The target is the HTH iclR-type domain-containing protein from Acrocarpospora pleiomorpha.

Target sequence: MEKAIAILRIVLTAEDPPTPTQLAARVGISRASVYRLLEALERTGALQRSGRRTIAGPLFRDLQVRPPLNSRLITAAIGPMRRLRGAANGESVGLYVPVNSAEFTCVESLAALHPLGYSETLHQPIPIRAGATSMVFLTALRHRHGYEGLDRALRGLLNNPTAATLSAMTGAIEKTIRDRYCISRGQRIPGSTAVSAAVTWGETHEPQAAITLSGPTSRFSPHPHIGAVLEAAQAISQAAR

Starting minibinder sequence: MYFESLADLVERIERKVEERGFPPDEVEKLRRFAERLREKADDDDSLEIVNAVQEGEKELGLDPELVDLVFED

The two are predicted to dock like this:
């Protein structure tokens, strides 16, 4: 499974279509194994032959008939994000999605309207560690594993946590679920205060994105804006369905 | 197990110190930890609780095994 996905990634991202020999060298398996994996990937339509080279197959044409999830999400979010920034005296608003079990990324950002405002870089992976946005994604562990499985899930994510840290993290996660938002003060970016809320859609209650309002702690108080952040999260959640 | 406030965590640390009879140097570290957490008790934002715990453990050089004993039933 992992080798088939590695081959697929190489083919889909290569500037020049690779040969089976080049694939074998890059994934560290025999040419016979590469041939078997390519044959399986061709049967699904994920890859196809073009002469002696391998290219993307017709499966991706069918997938492209529907907009990517992030495109629909971003389209649904722009209006709510603009309203939130306006309601928050022009402070920064970011929209974030998971990349994998340990990282998230910004997929849309409205920079602060102030000269010294925070500006988020799009599409860079951000570790799930501390901060309001991270906490929204950590609530997914609680939804996925339940209360009893949360300890093991956090130990897999955190670097050798103490029992006190795990208990405090669990408390923060439960409170964020109950409150539907999380506030942070300097945990990810010193001197920055943020408030974040989960965006959910479909049949799951697990957070699938996060909307975060942030600004410099010296001028930004998050509490008056909690309602606006929750309204933005709800509007995006409903529109992205 | 989790905590809704630093005050609840402080209370547990102080109770466990009395109940379990830790060696004197460990009692000293745990009481200093409780004192550091008490200084932060006015901030009940959930992430400030996590910060206070981690900072206190680092500043006092708490052994994770000692901390685990505080959390045993």
């Amino acid at each position: 499974m992992e080798k088939a996905i590695a081959i697929l990634r190489i083919v889909l991202t290569a500037e020049d279509p690779p040969t089976p020999t080049q694939l074998a060298a890059r994934v560290g398996i025999s040419r016979a194994s590469v041939y078997r994996l390519l044959e399986a990937l061709e049967r699904t339509g994920a890859l196809q032959r073009s002469g002696r080279r391998t290219i993307a197959g017709p499966l991706f044409r069918d997938l492209q008939v529907r907009p990517p999830l992030n495109s629909r999400l971003i389209t649904a979010a722009i209006g709510p994000m603009r309203r939130l920034r306006g309601a928050a005296n022009g402070e920064s608003v970011g929209l974030y999605v998971p990349v994998n079990s340990a990282e998230f990324t910004c997929v849309e950002s409205l920079a602060a309207l102030h000269p010294l405002g925070y500006s988020e870089t799009l599409h860079q992976p951000i570790p799930i560690r501390a901060g309001a946005t991270s906490m929204v994604f950590l609530t997914a562990l609680r939804h996925r594993h339940g209360y009893e499985g949360l300890d093991r899930a956090l130990r897999g994510l955190l670097n050798n946590p103490t029992a006190a840290t795990l208990s405090a993290m669990t408390g923060a996660i439960e409170k964020t679920i109950r409150d539907r938002y999380c506030i942070s003060r300097g945990q990810r970016i010193p001197g920055s205060t943020a408030v974040s809320a989960a965006v959910t859609w479909g049949e799951t209650h697990e957070p699938q994105a996060a909307i975060t309002l942030s600004g410099p702690t010296s001028r930004f108080s998050p509490h008056p804006h909690i309602g606006a952040v929750l309204e933005a999260a709800q509007a995006i959640s409903q529109a992205a369905r | 197990m989790y905590f809704e406030s630093l005050a609840d965590l402080v209370e547990r640390i102080e109770r466990k110190v009395e109940e379990r009879g830790f060696p004197p140097d460990e009692v000293e570290k745990l009481r200093r930890f409780a004192e550091r957490l008490r200084e932060k008790a006015d901030d009940d934002d959930s992430l400030e609780i996590v910060n206070a715990v981690q900072e206190g453990e680092k500043e006092l050089g708490l052994d994770p095994e000692l901390v685990d004993l505080v959390f045993e039933d």

All structures here are computer models, and every effect on binding is predicted from them rather than measured.

## Round 1: positions 47 and 51

When L to R at position 47 and N to F at position 51 enter the binder, predicted affinity falls sharply. In the starting design, binder L47 on helix 3 rests against target G131, M135, C182 and S184, and binder N51 meets target Q187. The variant cannot be placed reliably on the target. A charge probably suits the largely nonpolar leucine site poorly, although the phenylalanine may also contribute.

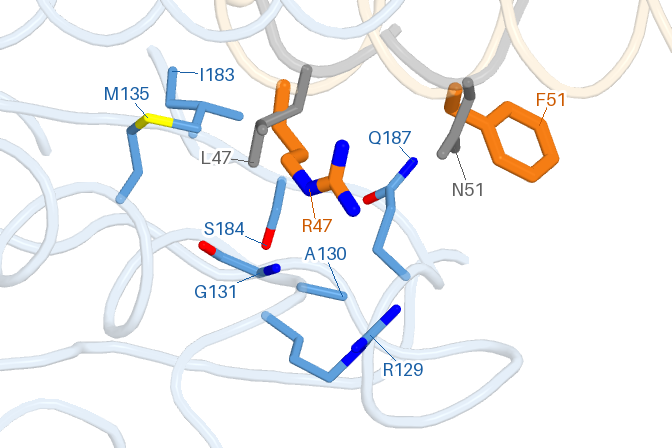
L to R at position 47 and N to F at position 51 near target G131, M135, S184 and Q187, with old side chains gray, new ones orange and target residues blue. In every panel, a dashed line is a polar contact in that particular model; the text goes by what most predictions agree on, which may be fewer bonds.

## Round 2: positions 2 and 46

Modelled with the target, the variant with Y to A at position 2 and S to P at position 46 is seemingly a stronger binder. Binder Y2 lies across target Y147, S167, T170, G171 and E174, whereas alanine reaches only T170. Proline keeps serine's contacts with target A172 and K175. These contacts do not explain the gain, but proline may steady the start of helix 3, or alanine may let the N-terminal loop settle. Both substitutions enter the running best.

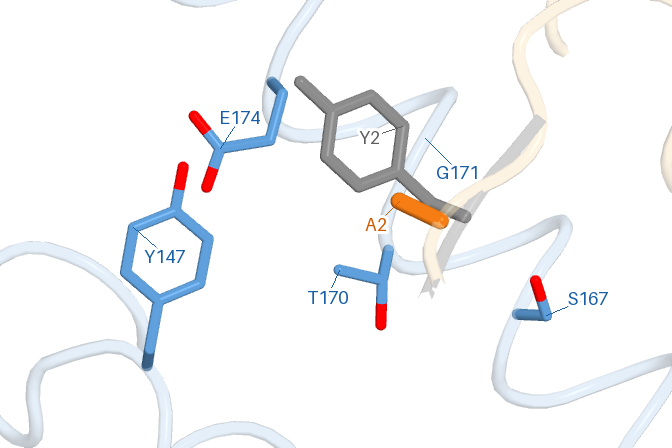
Y to A at position 2, beside target Y147, T170 and E174.

## Round 3: positions 4, 48 and 57

With E to N at position 4, E to M at position 48 and E to D at position 57, the design is predicted to bind far less avidly than the running best. Binder position 4 trades a salt bridge with target R178 for a hydrogen bond, and methionine loses the hydrogen bond to target Q187. Binder E57 hydrogen-bonds to target T162 and T165, but the shorter aspartate reaches only T162. Any of these losses could matter.

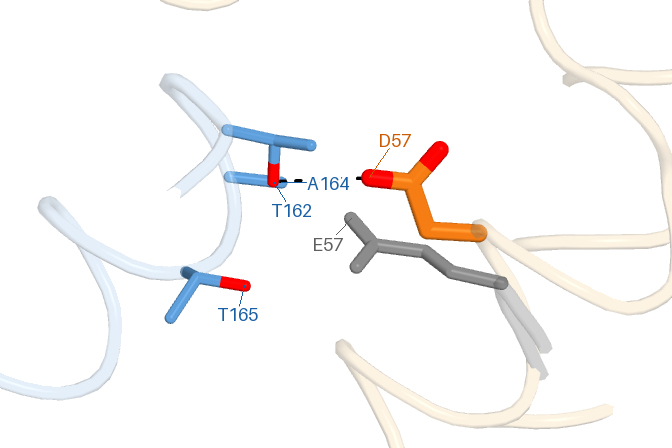
E to D at position 57, beside target T162 and T165.

## Round 4: positions 3, 50 and 57

Within the binder, F to D at position 3, V to A at position 50 and E to D at position 57 greatly decrease predicted affinity. Beforehand, binder F3 touches target S167, and binder V50 covers target A168 and M169. No dependable binding orientation emerges afterwards, so lost nonpolar bulk and a shortened acid are only plausible explanations.

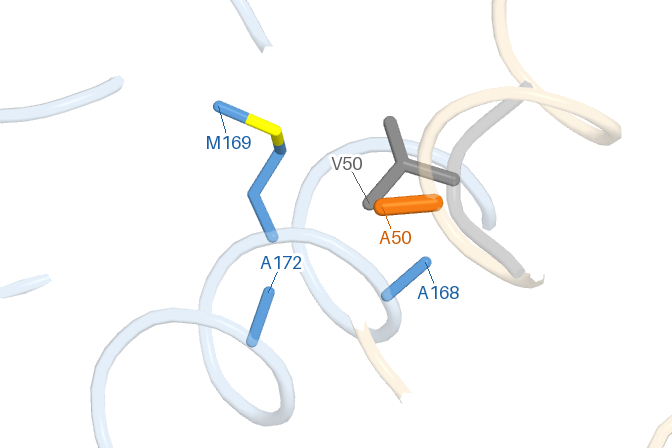
V to A at position 50, beside target A168, M169 and A172.

## Round 5: positions 4, 48 and 57

When the binder takes E to R at position 4, E to K at position 48 and E to R at position 57, computed affinity drops steeply. Binder R4 has no lasting contact and may be repelled by target R178. Binder K48 and R57 merely graze the surface, without the hydrogen bonds to target Q187, T162 and T165. The charge reversals cannot be ranked from this variant.

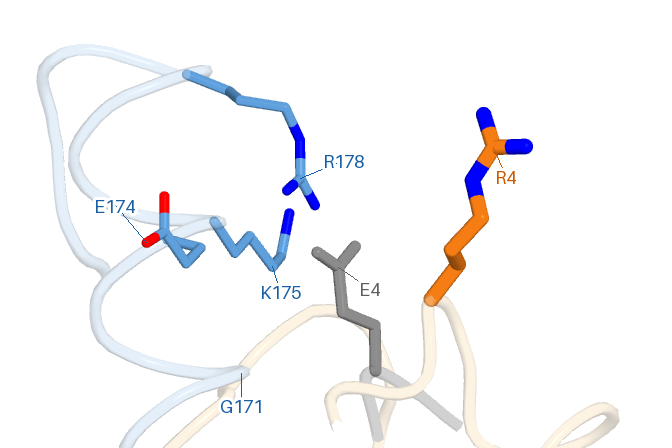
E to R at position 4, near target G171 and R178.

## Round 6: positions 4 and 71

The modelled variant with E to K at position 4 and F to M at position 71 appears to be a weaker binder. Lysine gives up the contacts with target G171 and R178. On binder helix 4, methionine still meets target A163 and A164 but misses S167, which the aromatic ring reaches. Either loss could account for the decline.

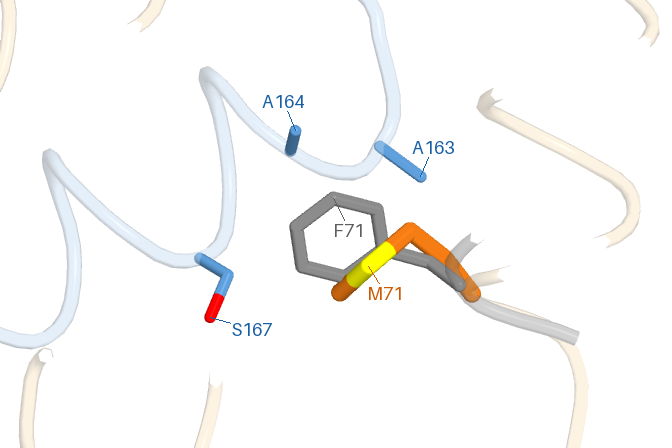
F to M at position 71, beside target A163, A164 and S167.

## Round 7: positions 1, 47 and 57

A design carrying M to R at position 1, L to R at position 47 and E to D at position 57 is expected to bind much less avidly than the running best. Its placement is too uncertain to assign contacts. The original binder M1 bonds to target S167 through its backbone, so suspicion falls more on the changes to binder L47 and E57, whose side chains engage the target.

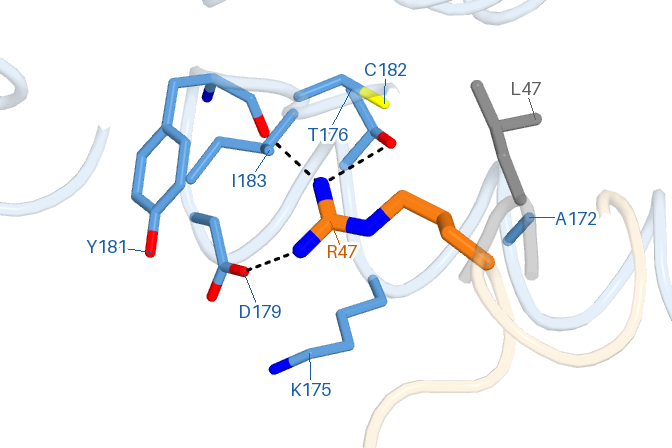
L to R at position 47, drawn with target K175, D179 and C182.

## Round 8: position 57

Within the binder, E to R at position 57 alone greatly decreases predicted affinity. Glutamate accepts hydrogen bonds from target T162 and T165 at the start of a target helix, where a negative charge is generally favorable. Arginine, a positively charged donor, only brushes T162. New bonds from binder D44 to target R185 and H223 do not rescue the design. This substitution could by itself explain a large drop like that of round 5.

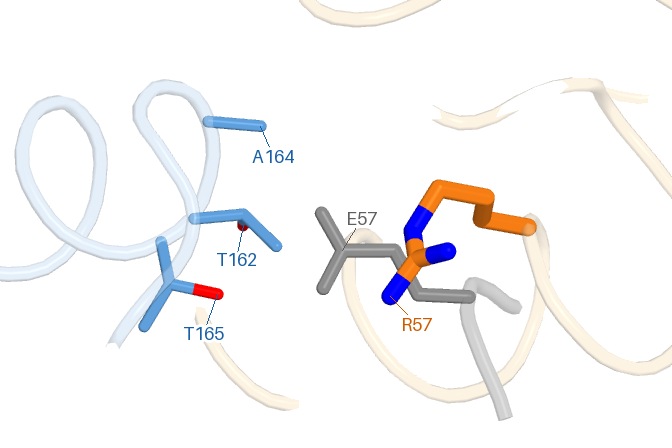
E to R at position 57, beside target T162, A164 and T165.

## Round 9: positions 1, 4 and 71

When M to Y at position 1, E to Q at position 4 and F to L at position 71 are introduced, predicted affinity falls a long way. Binder Y1 and Q4 make no persistent contacts, forfeiting the bonds to target S167 and R178. Binder L71 retains target A163 and A164 but not S167. Both ends of the binder seem to loosen their hold on the same target helix.

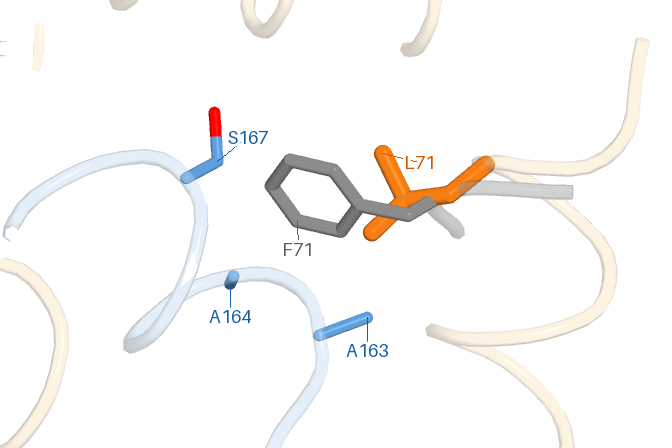
F to L at position 71, beside target A163, A164 and S167.

## Round 10: positions 46 and 48

Modelled in the complex, the variant with P to L at position 46 and E to Q at position 48 looks a far weaker binder. Leucine still touches target A172 and K175, but glutamine loses the hydrogen bond to target Q187. The binder also shifts, and its L47, P64 and F71 lose contacts. Removing proline's rigidity, or an acid near target R185, may be responsible.

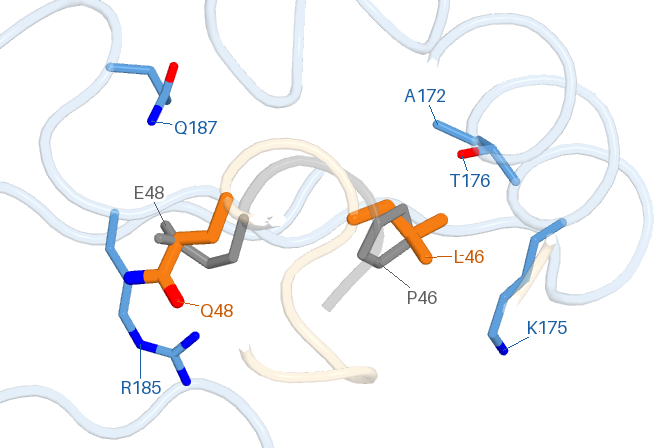
P to L at position 46 and E to Q at position 48, near target A172, K175, R185 and Q187.

## Round 11: positions 3 and 71

With F to N at position 3 and F to L at position 71, binding is predicted to be far less avid than for the running best. Both positions lose touch with target S167, and binder M1, A2 and E4 shed contacts too. Polar asparagine may fail to anchor the loop, but the leucine also appears in round 9 and could share the blame.

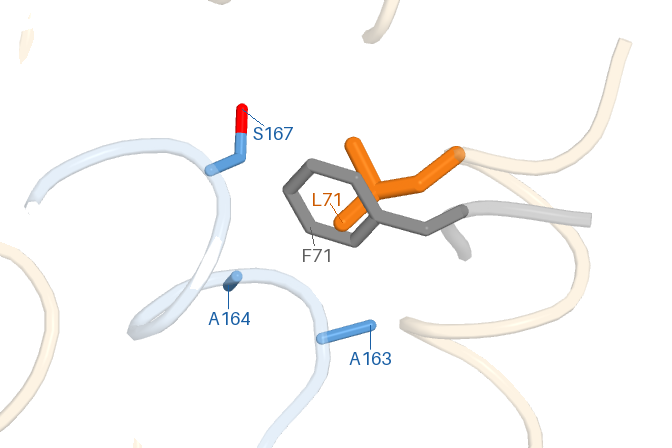
F to L at position 71, with target A163, A164 and S167.

## Round 12: positions 44 and 48

Within the binder, D to E at position 44 and E to D at position 48 leave predicted affinity essentially unaltered. Either acid at position 44 only skims target K175. Binder D48 exchanges the hydrogen bond to target Q187 for a salt bridge with target R185, suggesting that charge matters more here than length. Neither substitution is carried forward.

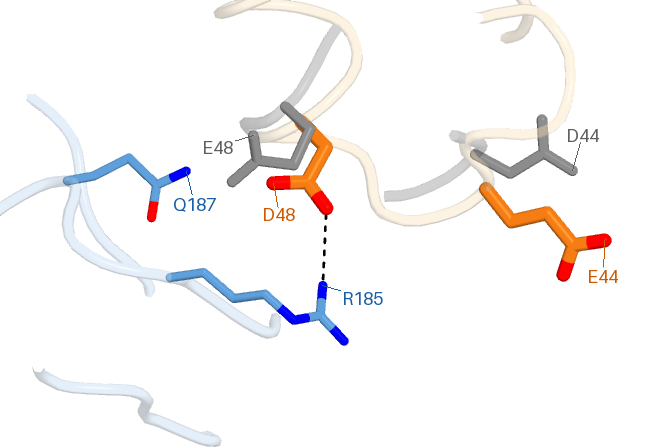
E to D at position 48 and D to E at position 44, with target R185 and Q187.

## Round 13: position 3

When F to L at position 3 is put into the binder, predicted affinity rises. Phenylalanine touches only target S167. Leucine also reaches target A168, and its backbone forms hydrogen bonds with S167, including main chain to main chain. The smaller, still nonpolar side chain probably lets the loop lie closer to the target helix. This variant becomes the running best.

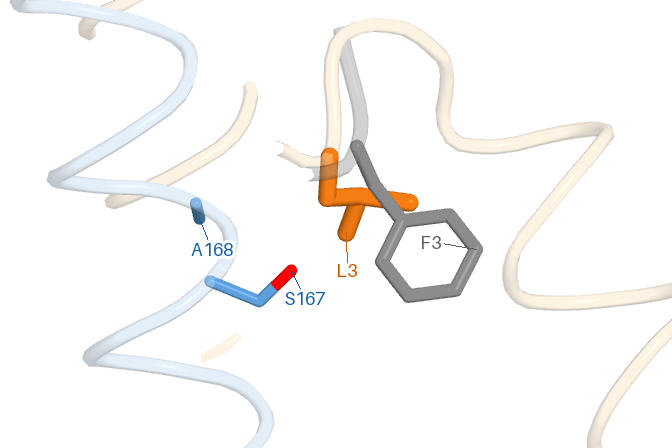
F to L at position 3, beside target S167 and A168.

## Round 14: positions 1, 4 and 53

The modelled variant with M to H at position 1, E to Q at position 4 and V to T at position 53 is seemingly a weaker binder. Histidine disengages from target S167, and glutamine replaces the salt bridge with hydrogen bonds to target Y147 and R178. Threonine still meets target A164, though it brings a hydroxyl to a nonpolar contact. The binder shifts and its L3 loses the backbone bonds just gained, which may explain the decline.

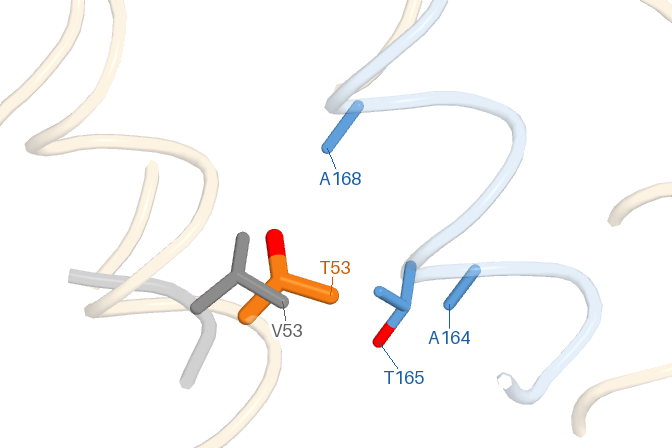
V to T at position 53, beside target A164, T165 and A168.

## Round 15: positions 1, 45 and 54

With M to L at position 1, D to E at position 45 and Q to I at position 54, the design is expected to bind more avidly than the running best. Binder L1 preserves the backbone bond to target S167. The longer acid at position 45 leaves target R185 to lie against target I183 and hydrogen-bond with H223. Isoleucine keeps the contact with target T165 and may better suit its methyl group. Binder L47 loses target M135, yet the balance is favorable. All three substitutions are carried forward, their separate contributions unknown.

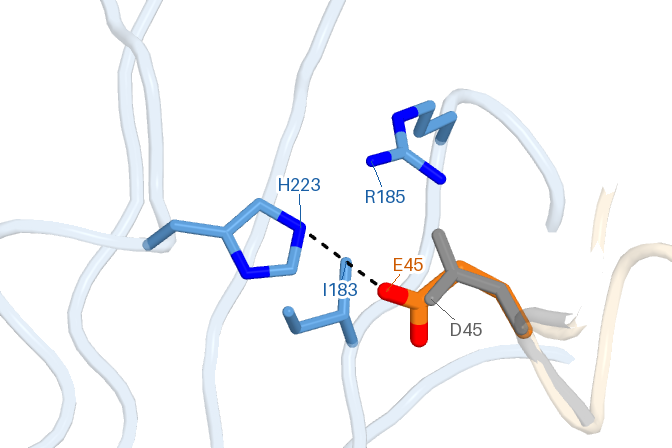
D to E at position 45, near target I183, R185 and H223.

## Round 16: positions 1 and 2

Within the binder, L to M at position 1 and A to P at position 2 make no appreciable difference to computed affinity. The backbone bond to target S167 persists, and proline touches target Y147 as well as T170. Since methionine returns without evident cost, positions 45 and 54 may underlie the previous gain, unless proline masks a loss. The running best stays.

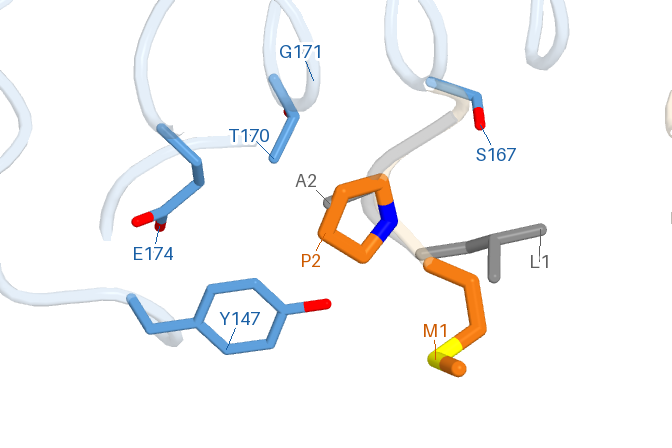
A to P at position 2 and L to M at position 1, near target Y147, S167 and T170.

## Round 17: positions 47 and 68

When the binder receives L to K at position 47 and D to E at position 68, predicted affinity falls heavily. Lysine hydrogen-bonds to target Q187 and the backbone of R185, but abandons target G131 and C182. Binder E68 loses aspartate's hydrogen bond to the target A163 backbone. The new polar bonds may not repay the cost of stripping water from lysine, though either substitution could drive the loss.

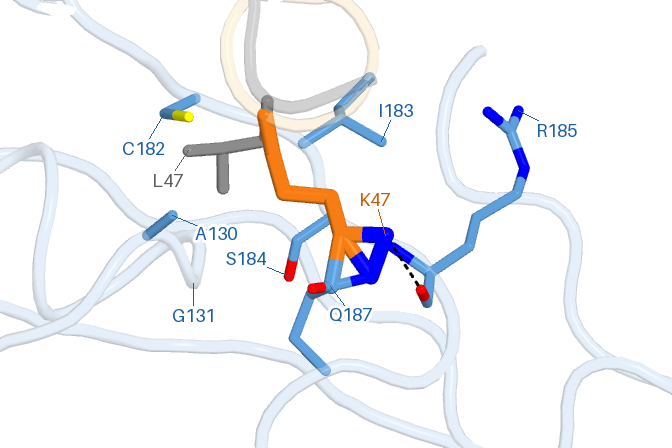
L to K at position 47, among target G131, C182, R185 and Q187.

## Round 18: position 43

Modelled with the target, the variant with D to W at position 43 seems no different as a binder. Aspartate scarcely reaches target R185, and tryptophan finds no stable partner, as expected of a peripheral loop position. Binder E48 loses its bond to target Q187 without apparent penalty. The substitution is not kept.

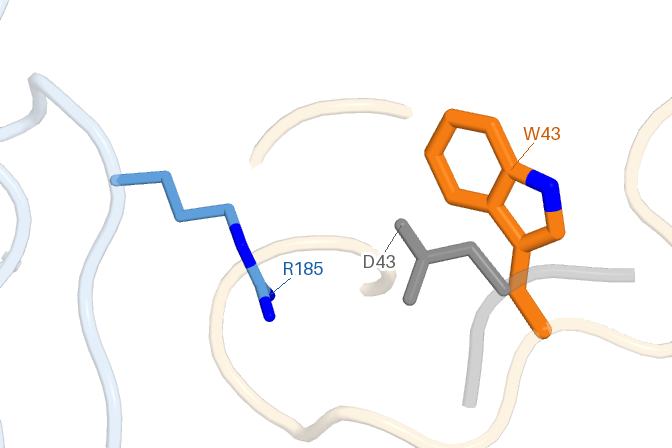
D to W at position 43, with target R185.

## The overall best

The best design comes from round 15 and is predicted to bind far better than the start, through a confidently modelled interface. It carries M to L at position 1, Y to A at position 2, F to L at position 3, D to E at position 45, S to P at position 46 and Q to I at position 54.

Final sequence: LALESLADLVERIERKVEERGFPPDEVEKLRRFAERLREKADDDEPLEIVNAVIEGEKELGLDPELVDLVFED

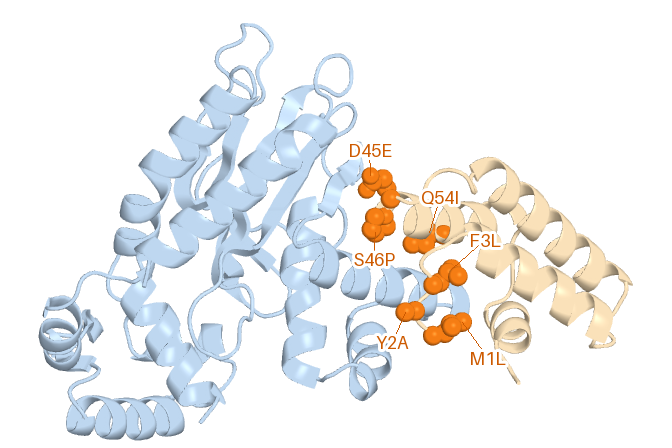
The final complex, with the target pale blue, the binder pale orange and side chains that differ from the start as orange spheres.

The predictions favor a binder that covers the target helix running from A163 with mostly nonpolar side chains: P46, V50, V53 and I54 on helix 3, and V67 and F71 on helix 4. Binder L47 fills the neighboring site at target G131, C182 and S184. The clearest evidence, from single substitutions, favors leucine over phenylalanine at position 3, beside target S167, and glutamate over arginine at position 57, facing target T162 and T165.

Combined substitutions more tentatively favor binder E4 opposite target R178, binder E45 near target H223, binder D68 at the target A163 backbone, either acid at position 48, and alanine or proline at position 2. They argue against a positive charge at position 47, a shorter acid at 57, a polar residue at 3 and removal of the ring at 71. Extra contacts alone are a poor guide, since binder D44 repeatedly gains them in variants predicted to bind more weakly.